Designing a nanobody against a DUF3783 domain-containing protein

An arginine on a helix marks this site on the target, a DUF3783 domain-containing protein from Eubacteriales. Glutamates lie close by, and next to the helix runs a loop bearing aromatic residues, glycines and acids. The binder is a 113-residue nanobody with three binding loops, CDR1 to CDR3. Every structure and binding effect here is predicted by computer, not measured in a laboratory.

Target sequence: METVLLYQIKGTKTAVLLKPVLLKLGIRVRIVEPEQYLQSIGFLAGNKAFAESPEAYDGAGFDEPMMVMAGFSERKLDLFLTEMRRKKVPPIALKAIVTTQNQAWNSLQLYRELKEEHEKMKSYRK

Starting nanobody: EVQLVESGGGVVQPGGSLRLSCVASRITRSLNFMAWYRQTPGNQRDWLATISSAGKARYADSVKGRFTVSRDNAKNTVYLQMNSLRPEDTALYYCRDYERGYWGQGTLVTVSS

The two are predicted to dock like this:
């Protein structure tokens, strides 16, 4: 089943507009709180091959929203992103699809990778 | 494999100050999210402060206003400035690399007259 991990979304316009899109498309949602940032992405996405870590992250939450998508077909992913655009959901700059490689990472590692990638893409659009 | 080495511990009187350093070696990328913890005998490690790669810091209530975490990314080093030290600050102090899950060996701080 398709699952979306959402970071730093509570109380935002994005959360309000994104929720009906997720419900319409039958996409499961998990809000990832900072205390969970040391869990593997695979564990957070519901992959039972990844064990829960006993350690909690004690730092600040990320400075911006992040969205991680697990278990999507190409078709379902296209439908989801198109529906987000149709419903005027504010763009979430930091987006990732779960891969074999990144599901072993924790959220801090993924966030760093996405921030670096996003900054590169911004310079290209100038 | 990453190595974290803490230094700067020692004996200081109450009200004194110390500056701890944590130097990372054998790394291929700069440090990401880093933290300071401390531990007294027989107890779990207590979180003190966290600093993001961009320098954004958060502190435990017990040390807020007295301790300051900072970093020098060019030197792969994180610092803990400890002011207004108290006997209850006596502990083994560790830095931690959250991204890689590594701990340093610790540096001992003793606050006594």

Numbering runs sequentially along each chain, without an antibody scheme. The arginine is target R112. Mutations are always in the nanobody, and the residues they contact belong to the target. Each design is made from and compared with the parent sequence, the best one so far.

Design 1. In CDR3, E99 rests against target Q109 and forms a salt bridge with R112. What does E99K do? Prediction: It scores far below the parent sequence, and the model finds no convincing complex. Lysine probably turns an attraction to R112 into repulsion.

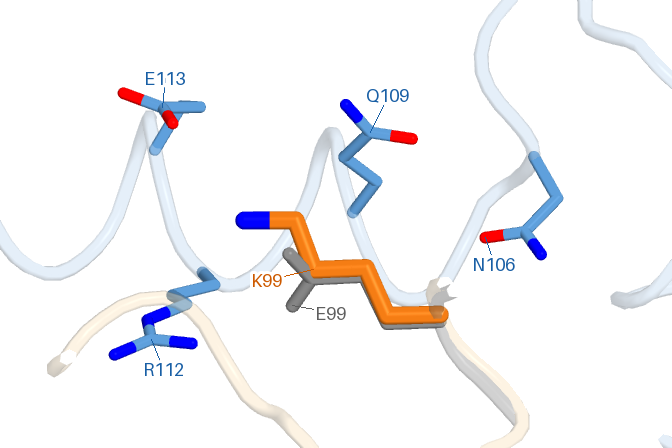
E99K, overlaid on the parent's pose, is shown with target Q109 and R112, the old side chain gray, the new orange and the target's residues blue. Throughout, dashed lines are the polar contacts of just the one model drawn; the text counts only contacts that most of the models share.

Design 2. N32, in CDR1, hydrogen-bonds to the backbone of target L108 and leans on R112. How does a ring fare here, with N32Y? Prediction: It scores about level with the parent sequence, which is retained. Tyrosine still lies against R112 but drops the hydrogen bond. Nanobody F33 and T50 also lose touch with target Y57, and nanobody Y37 loses its bond to target D58. Packing by the ring may offset these losses.

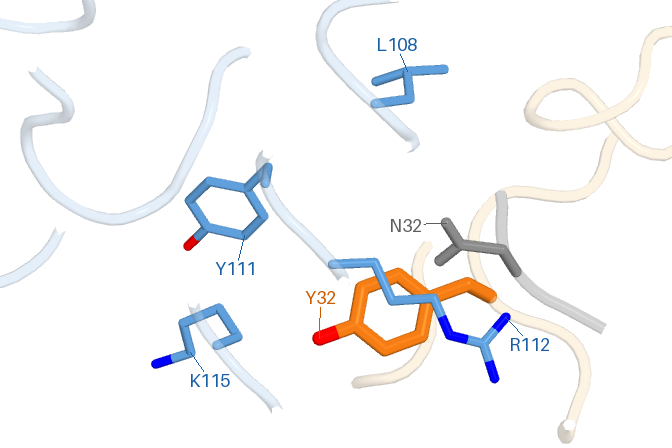
N32Y is shown with target L108, Y111 and R112.

Design 3. Neither T28 in CDR1 nor S52 in CDR2 steadily touches the target, while K56 in CDR2 pairs with target D63. What follows from T28I, S52N and K56R together? Prediction: The design is less likely to bind, by the model, and its placement is uncertain. Arginine preserves the positive charge, so the known contacts offer no clear explanation.

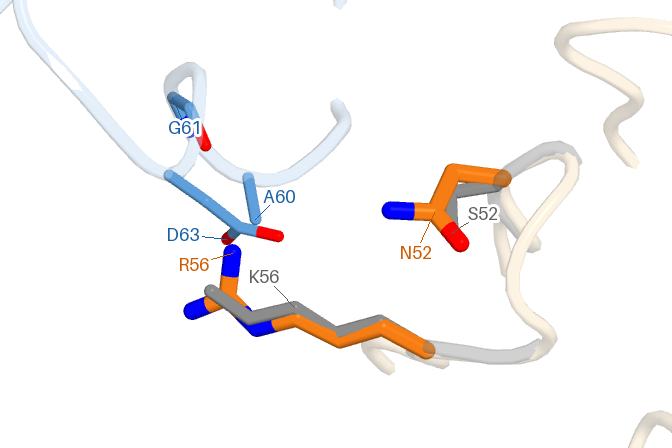
K56R and S52N are overlaid on the parent's pose near target A60, G61 and D63.

Design 4. N32M puts a flexible, nonpolar chain where asparagine meets target L108 and R112. How does it compare? Prediction: This one scores below the parent sequence, without a reliable pose. Methionine lacks both asparagine's hydrogen-bonding amide and tyrosine's flat face, which may be why it does less well than either.

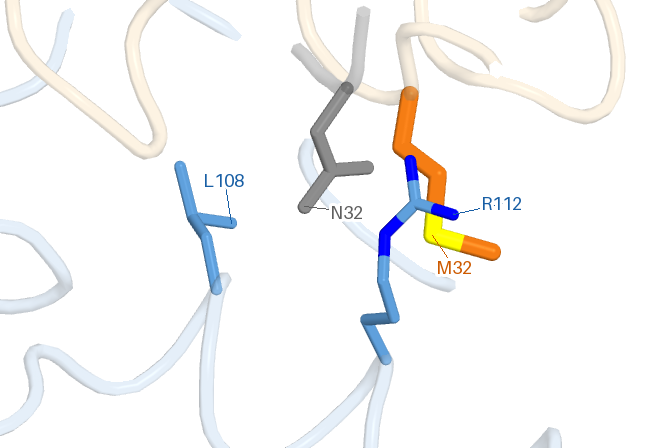
N32M is shown with target L108 and R112.

Design 5. Nanobody R58, in CDR2, hydrogen-bonds to the backbone of target D58 and G59 and lies over G59 and A60. What is the effect of R58L? Prediction: Binding is far less likely, by the model, and no dependable pose emerges. Exposed backbone oxygens suit a long hydrogen-bond donor, and leucine presumably leaves them without a partner.

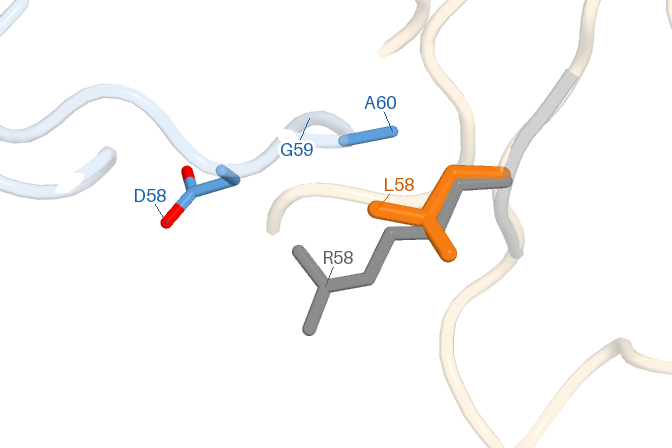
R58L is overlaid on the parent's pose beside target D58, G59 and A60.

Design 6. F33 in CDR1 sits against target Y57, F62 and L108, nanobody R58 holds the loop backbone, and R96 in CDR3 pairs with target E55. Where do F33L, R58W and R96K lead? Prediction: The trio scores far below the parent sequence and cannot be placed with confidence. Losing either the phenyl ring or the arginine's backbone bonds could be responsible, but the effects cannot be separated.

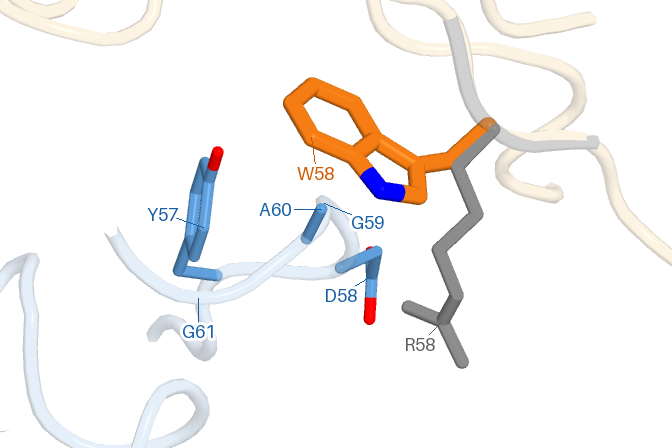
R58W is overlaid on the parent's pose along target Y57 to G61.

Design 7. R29 in CDR1 lies against target R112, despite their like charges, and pairs with E113 and E116. Y98 in CDR3 contacts target L38, Y57 and L108 and bonds through backbone to N106, while E99 pairs with R112. What about R29T, Y98E and E99D? Prediction: The model rates binding less likely and leaves the pose unresolved. Removing R29's salt bridges or putting a charge among Y98's nonpolar neighbors may be the cost.

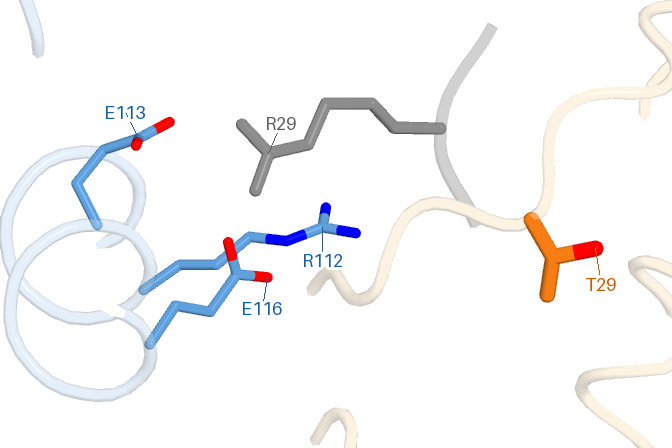
R29T is overlaid on the parent's pose near target R112, E113 and E116.

Design 8. E99D alone shortens the acid that meets target Q109 and R112 by one carbon. Does that matter? Prediction: It scores above the parent sequence and takes its place. D99 keeps the Q109 contact but loses the salt bridge, while nanobody R100 no longer sits close to R112. Relief of that repulsion may explain the gain, and design 7's decline probably comes from its other mutations.

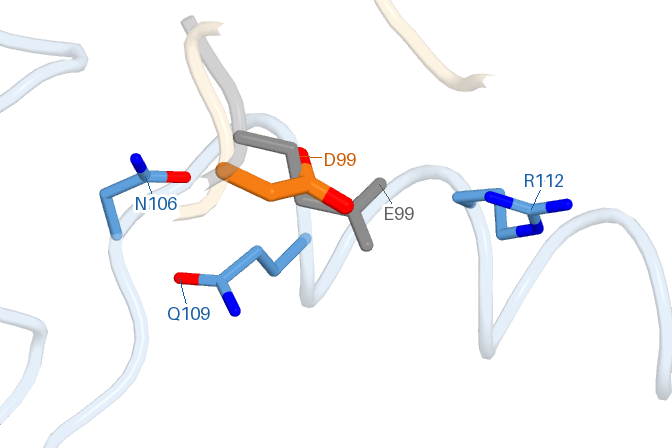
E99D is shown with target N106, Q109 and R112.

Design 9. S30 in CDR1 hydrogen-bonds to target R112, S52 has no steady partner, and K56 now touches A60 as well as D63. How do S30N, S52N and K56R fare? Prediction: Together they score far below the parent sequence, with no trustworthy pose. Disturbing S30's bonds may contribute. S52N and K56R also appear in design 3, but neither is tested alone.

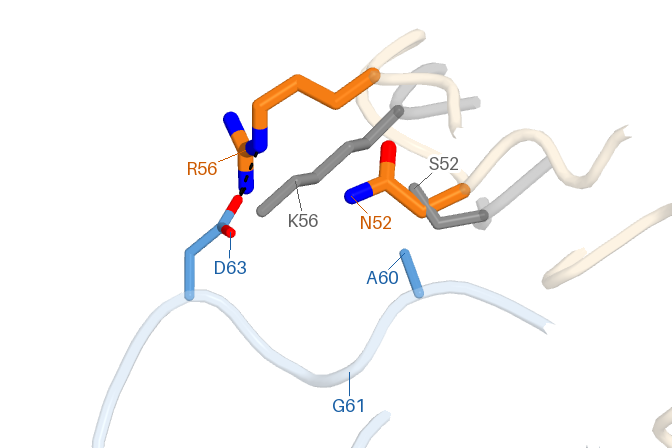
K56R and S52N are shown with target A60, G61 and D63.

Design 10. N32 bonds to the backbone of target L108, nanobody R58 to that of D58 and G59, and R96 pairs with E55. What happens with N32T, R58W and R96K? Prediction: The design is far less likely to bind, by the model, and has no settled pose. It shares R58W and R96K with design 6, so keeping F33 is not enough to rescue this combination.

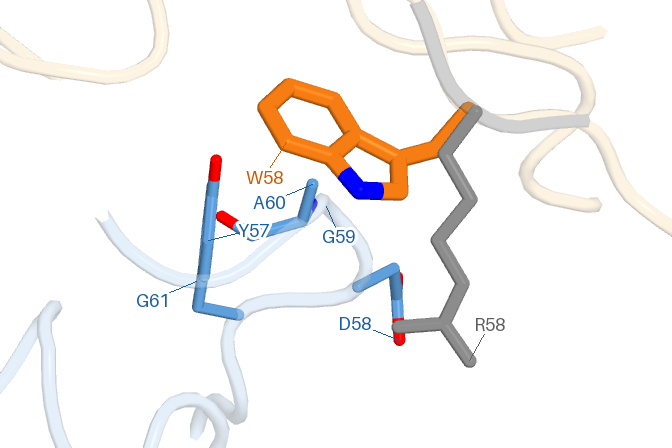
R58W is overlaid on the parent's pose beside target D58, G59 and A60.

Design 11. L31 in CDR1 only grazes target R112, K56 meets A60 and D63, and Y98 covers L38, Y57 and L108. What do L31I, K56T and Y98N bring? Prediction: They score far below the parent sequence, and the complex is uncertain. Giving up both a salt bridge and a broad nonpolar contact plausibly matters more than the change at 31.

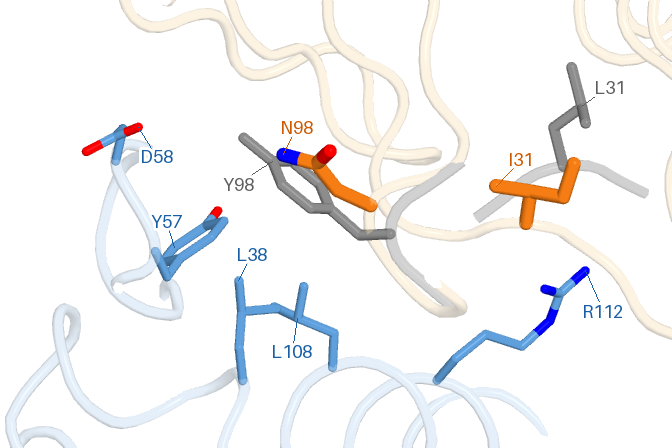
Y98N and L31I are overlaid on the parent's pose near target L38, Y57, L108 and R112.

Design 12. S30 bonds to target R112, Y98 lies on L38, Y57 and L108, and D99 touches Q109. How does the model judge S30G, Y98T and D99L? Prediction: Binding becomes far less likely, with no credible pose. A hydroxyl and an acid vanish from around R112 while the tyrosine ring goes too, and any of these could contribute.

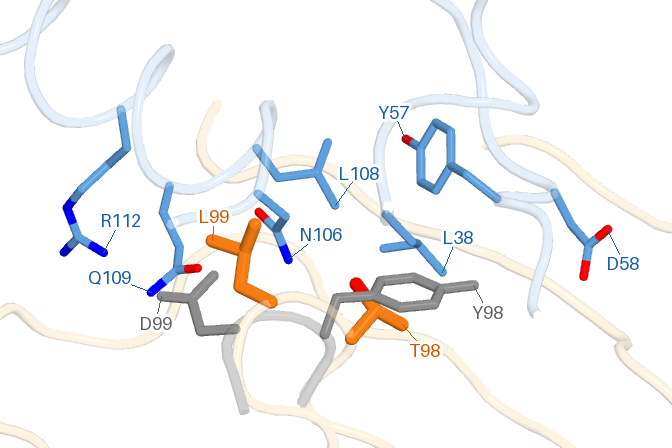
Y98T and D99L are overlaid on the parent's pose near target Y57, L108, Q109 and R112.

Design 13. S30 and N32 both touch target R112, N32 also bonds to L108, and S52 has no steady contact. What comes of S30R, N32Y and S52N? Prediction: This design scores far above the parent sequence and replaces it, with D99 carried along. R30 forms a salt bridge with target E119, Y32 lies against Y111, R112, K115 and E116, and N52 bonds to the backbone of G61. Nanobody R29 leaves R112 and E113 and settles against E116, while D99 gains contact with L108 and a backbone bond to R112. The wider grip on helix and loop probably helps. No single mutation earns the credit, since N32Y alone is neutral in design 2.

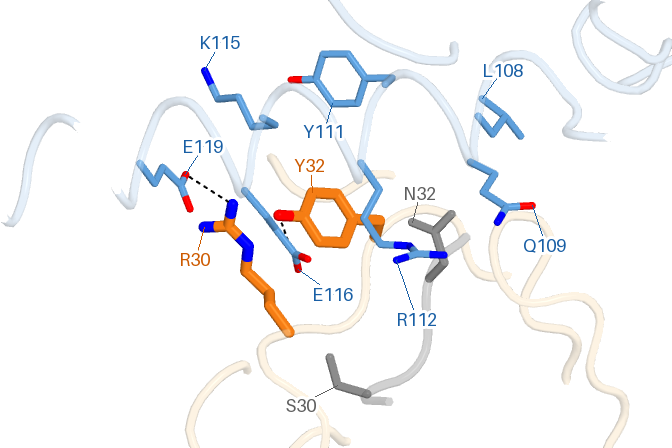
N32Y and S30R are shown with target Y111, R112, K115, E116 and E119.

Design 14. Y32 now lies along the target helix, F33 touches G61, F62, L108 and Y111, and nanobody R58 bonds to the backbone of target D58. What do Y32E, F33E and R58F do? Prediction: The result scores far below the parent sequence and lacks a convincing pose. Two packing rings become acids and a hydrogen-bond donor disappears, likely weakening the hold on both helix and loop.

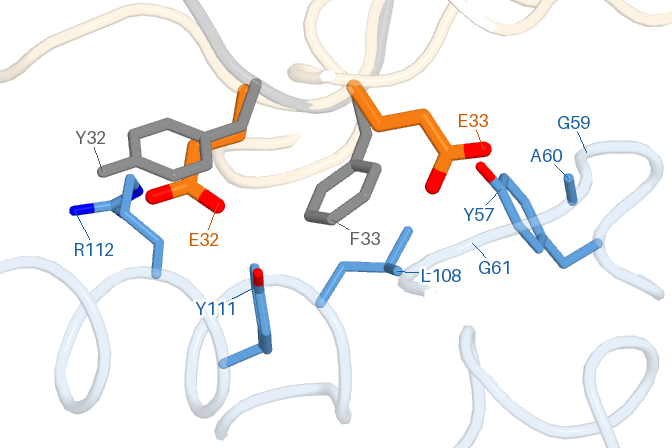
F33E and Y32E are overlaid on the parent's pose near target G61, L108, Y111 and R112.

Design 15. F33 and Y98 both press on target L108, while D99 touches L108 and Q109 and now forms a salt bridge with R112. How about F33E, Y98D and D99S? Prediction: By the model, this version is far less likely to bind, and its position is unresolved. Burying acids against nonpolar residues is probably costly, and serine cannot supply the salt bridge.

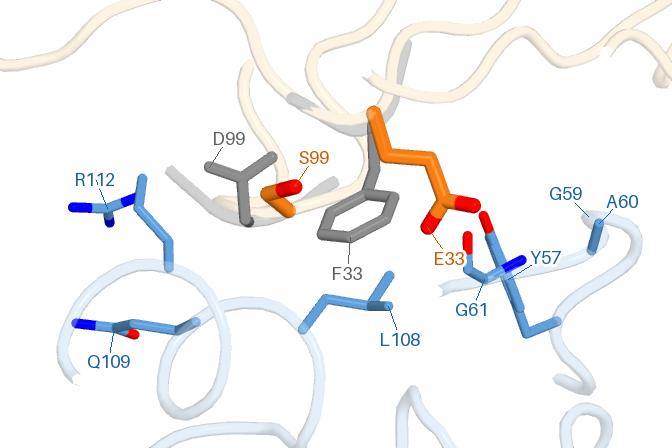
F33E and D99S are overlaid on the parent's pose near target Y57, L108, Q109 and R112.

Design 16. Y32 and F33 both contact target Y111 and its neighbors, and N52 bonds to G61. What changes with Y32M, F33L and N52W? Prediction: The design scores far below the parent sequence, with no reliable arrangement. Nonpolar character alone may not replace the rings' shape, or tryptophan may crowd the loop.

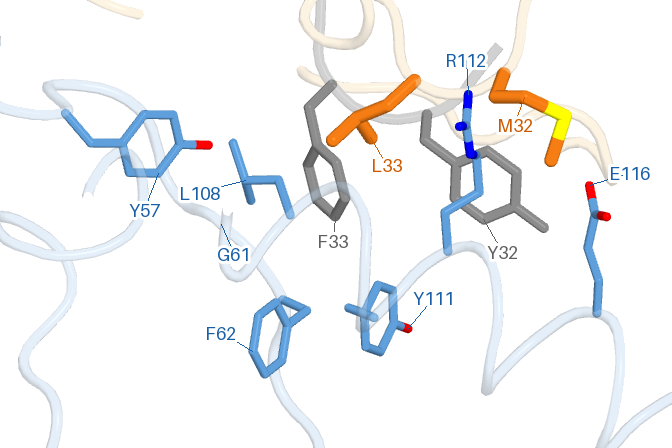
F33L and Y32M are shown with target F62, L108, Y111 and R112.

Design 17. Y32 rests on target Y111, R112, K115 and E116, two of them positively charged. What does Y32D do alone? Prediction: It makes binding far less likely, by the model, and no firm pose remains. The ring's broad surface seems to matter more than a charge match, and target E116 may also repel the aspartate.

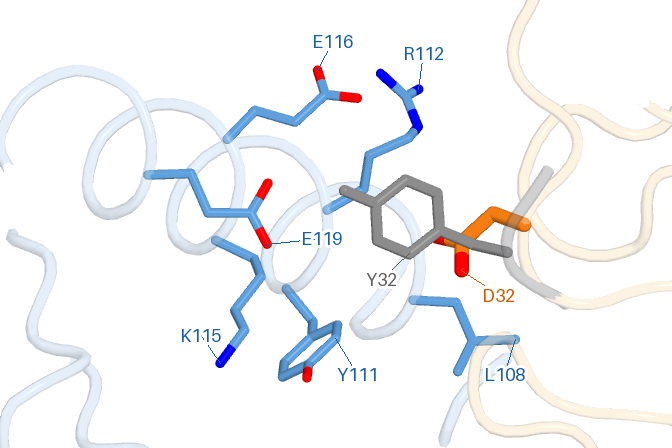
Y32D is overlaid on the parent's pose near target Y111, R112, K115 and E116.

Design 18. Y98 contacts target L38, Y57 and L108 and has a backbone bond to N106. What does Y98T do alone? Prediction: It scores below the parent sequence. Threonine still touches all three nonpolar neighbors, but the N106 bond is gone, as is D99's backbone bond to R112, although K56 regains its salt bridge with target D63. The smaller side chain may support CDR3 less well.

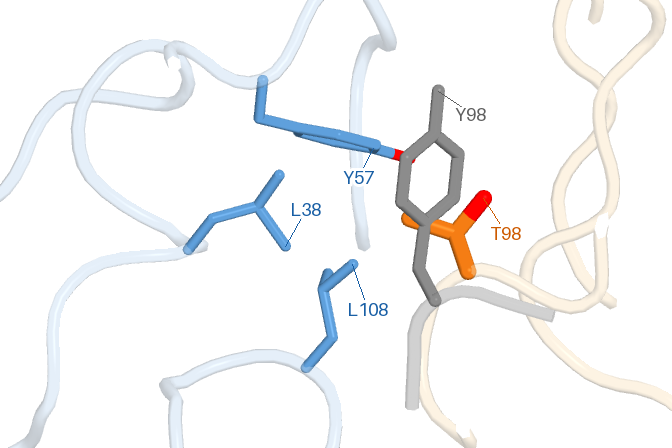
Y98T is shown with target L38, Y57 and L108.

The best overall is design 13, carrying S30R, N32Y, S52N and E99D. It scores far above the starting nanobody, and its interface is predicted with confidence.

Final nanobody: EVQLVESGGGVVQPGGSLRLSCVASRITRRLYFMAWYRQTPGNQRDWLATINSAGKARYADSVKGRFTVSRDNAKNTVYLQMNSLRPEDTALYYCRDYDRGYWGQGTLVTVSS

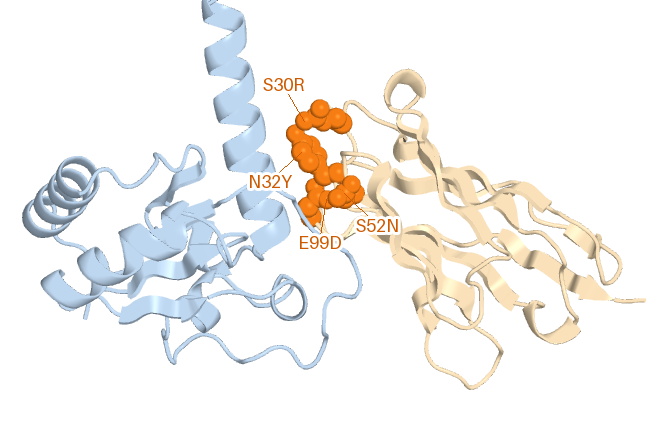
The final complex shows the target in pale blue and the nanobody in pale orange, with side chains that differ from the start as orange spheres.

The predictions favor a binder that spans the target's helix and adjacent loop. Single mutations support tyrosine at nanobody position 32 along the helix, tyrosine at 98 against target L38, Y57 and L108, a short acid at 99 near R112, and arginine at 58 to bond with the loop backbone. Combined mutations give weaker support to phenylalanine at 33 against target F62, L108 and Y111, arginine at 30 facing E119, asparagine at 52 reaching G61, and arginine at 96 pairing with E55. The predictions argue against lysine at 99, leucine at 58, and trading the aromatic rings for acids or smaller side chains.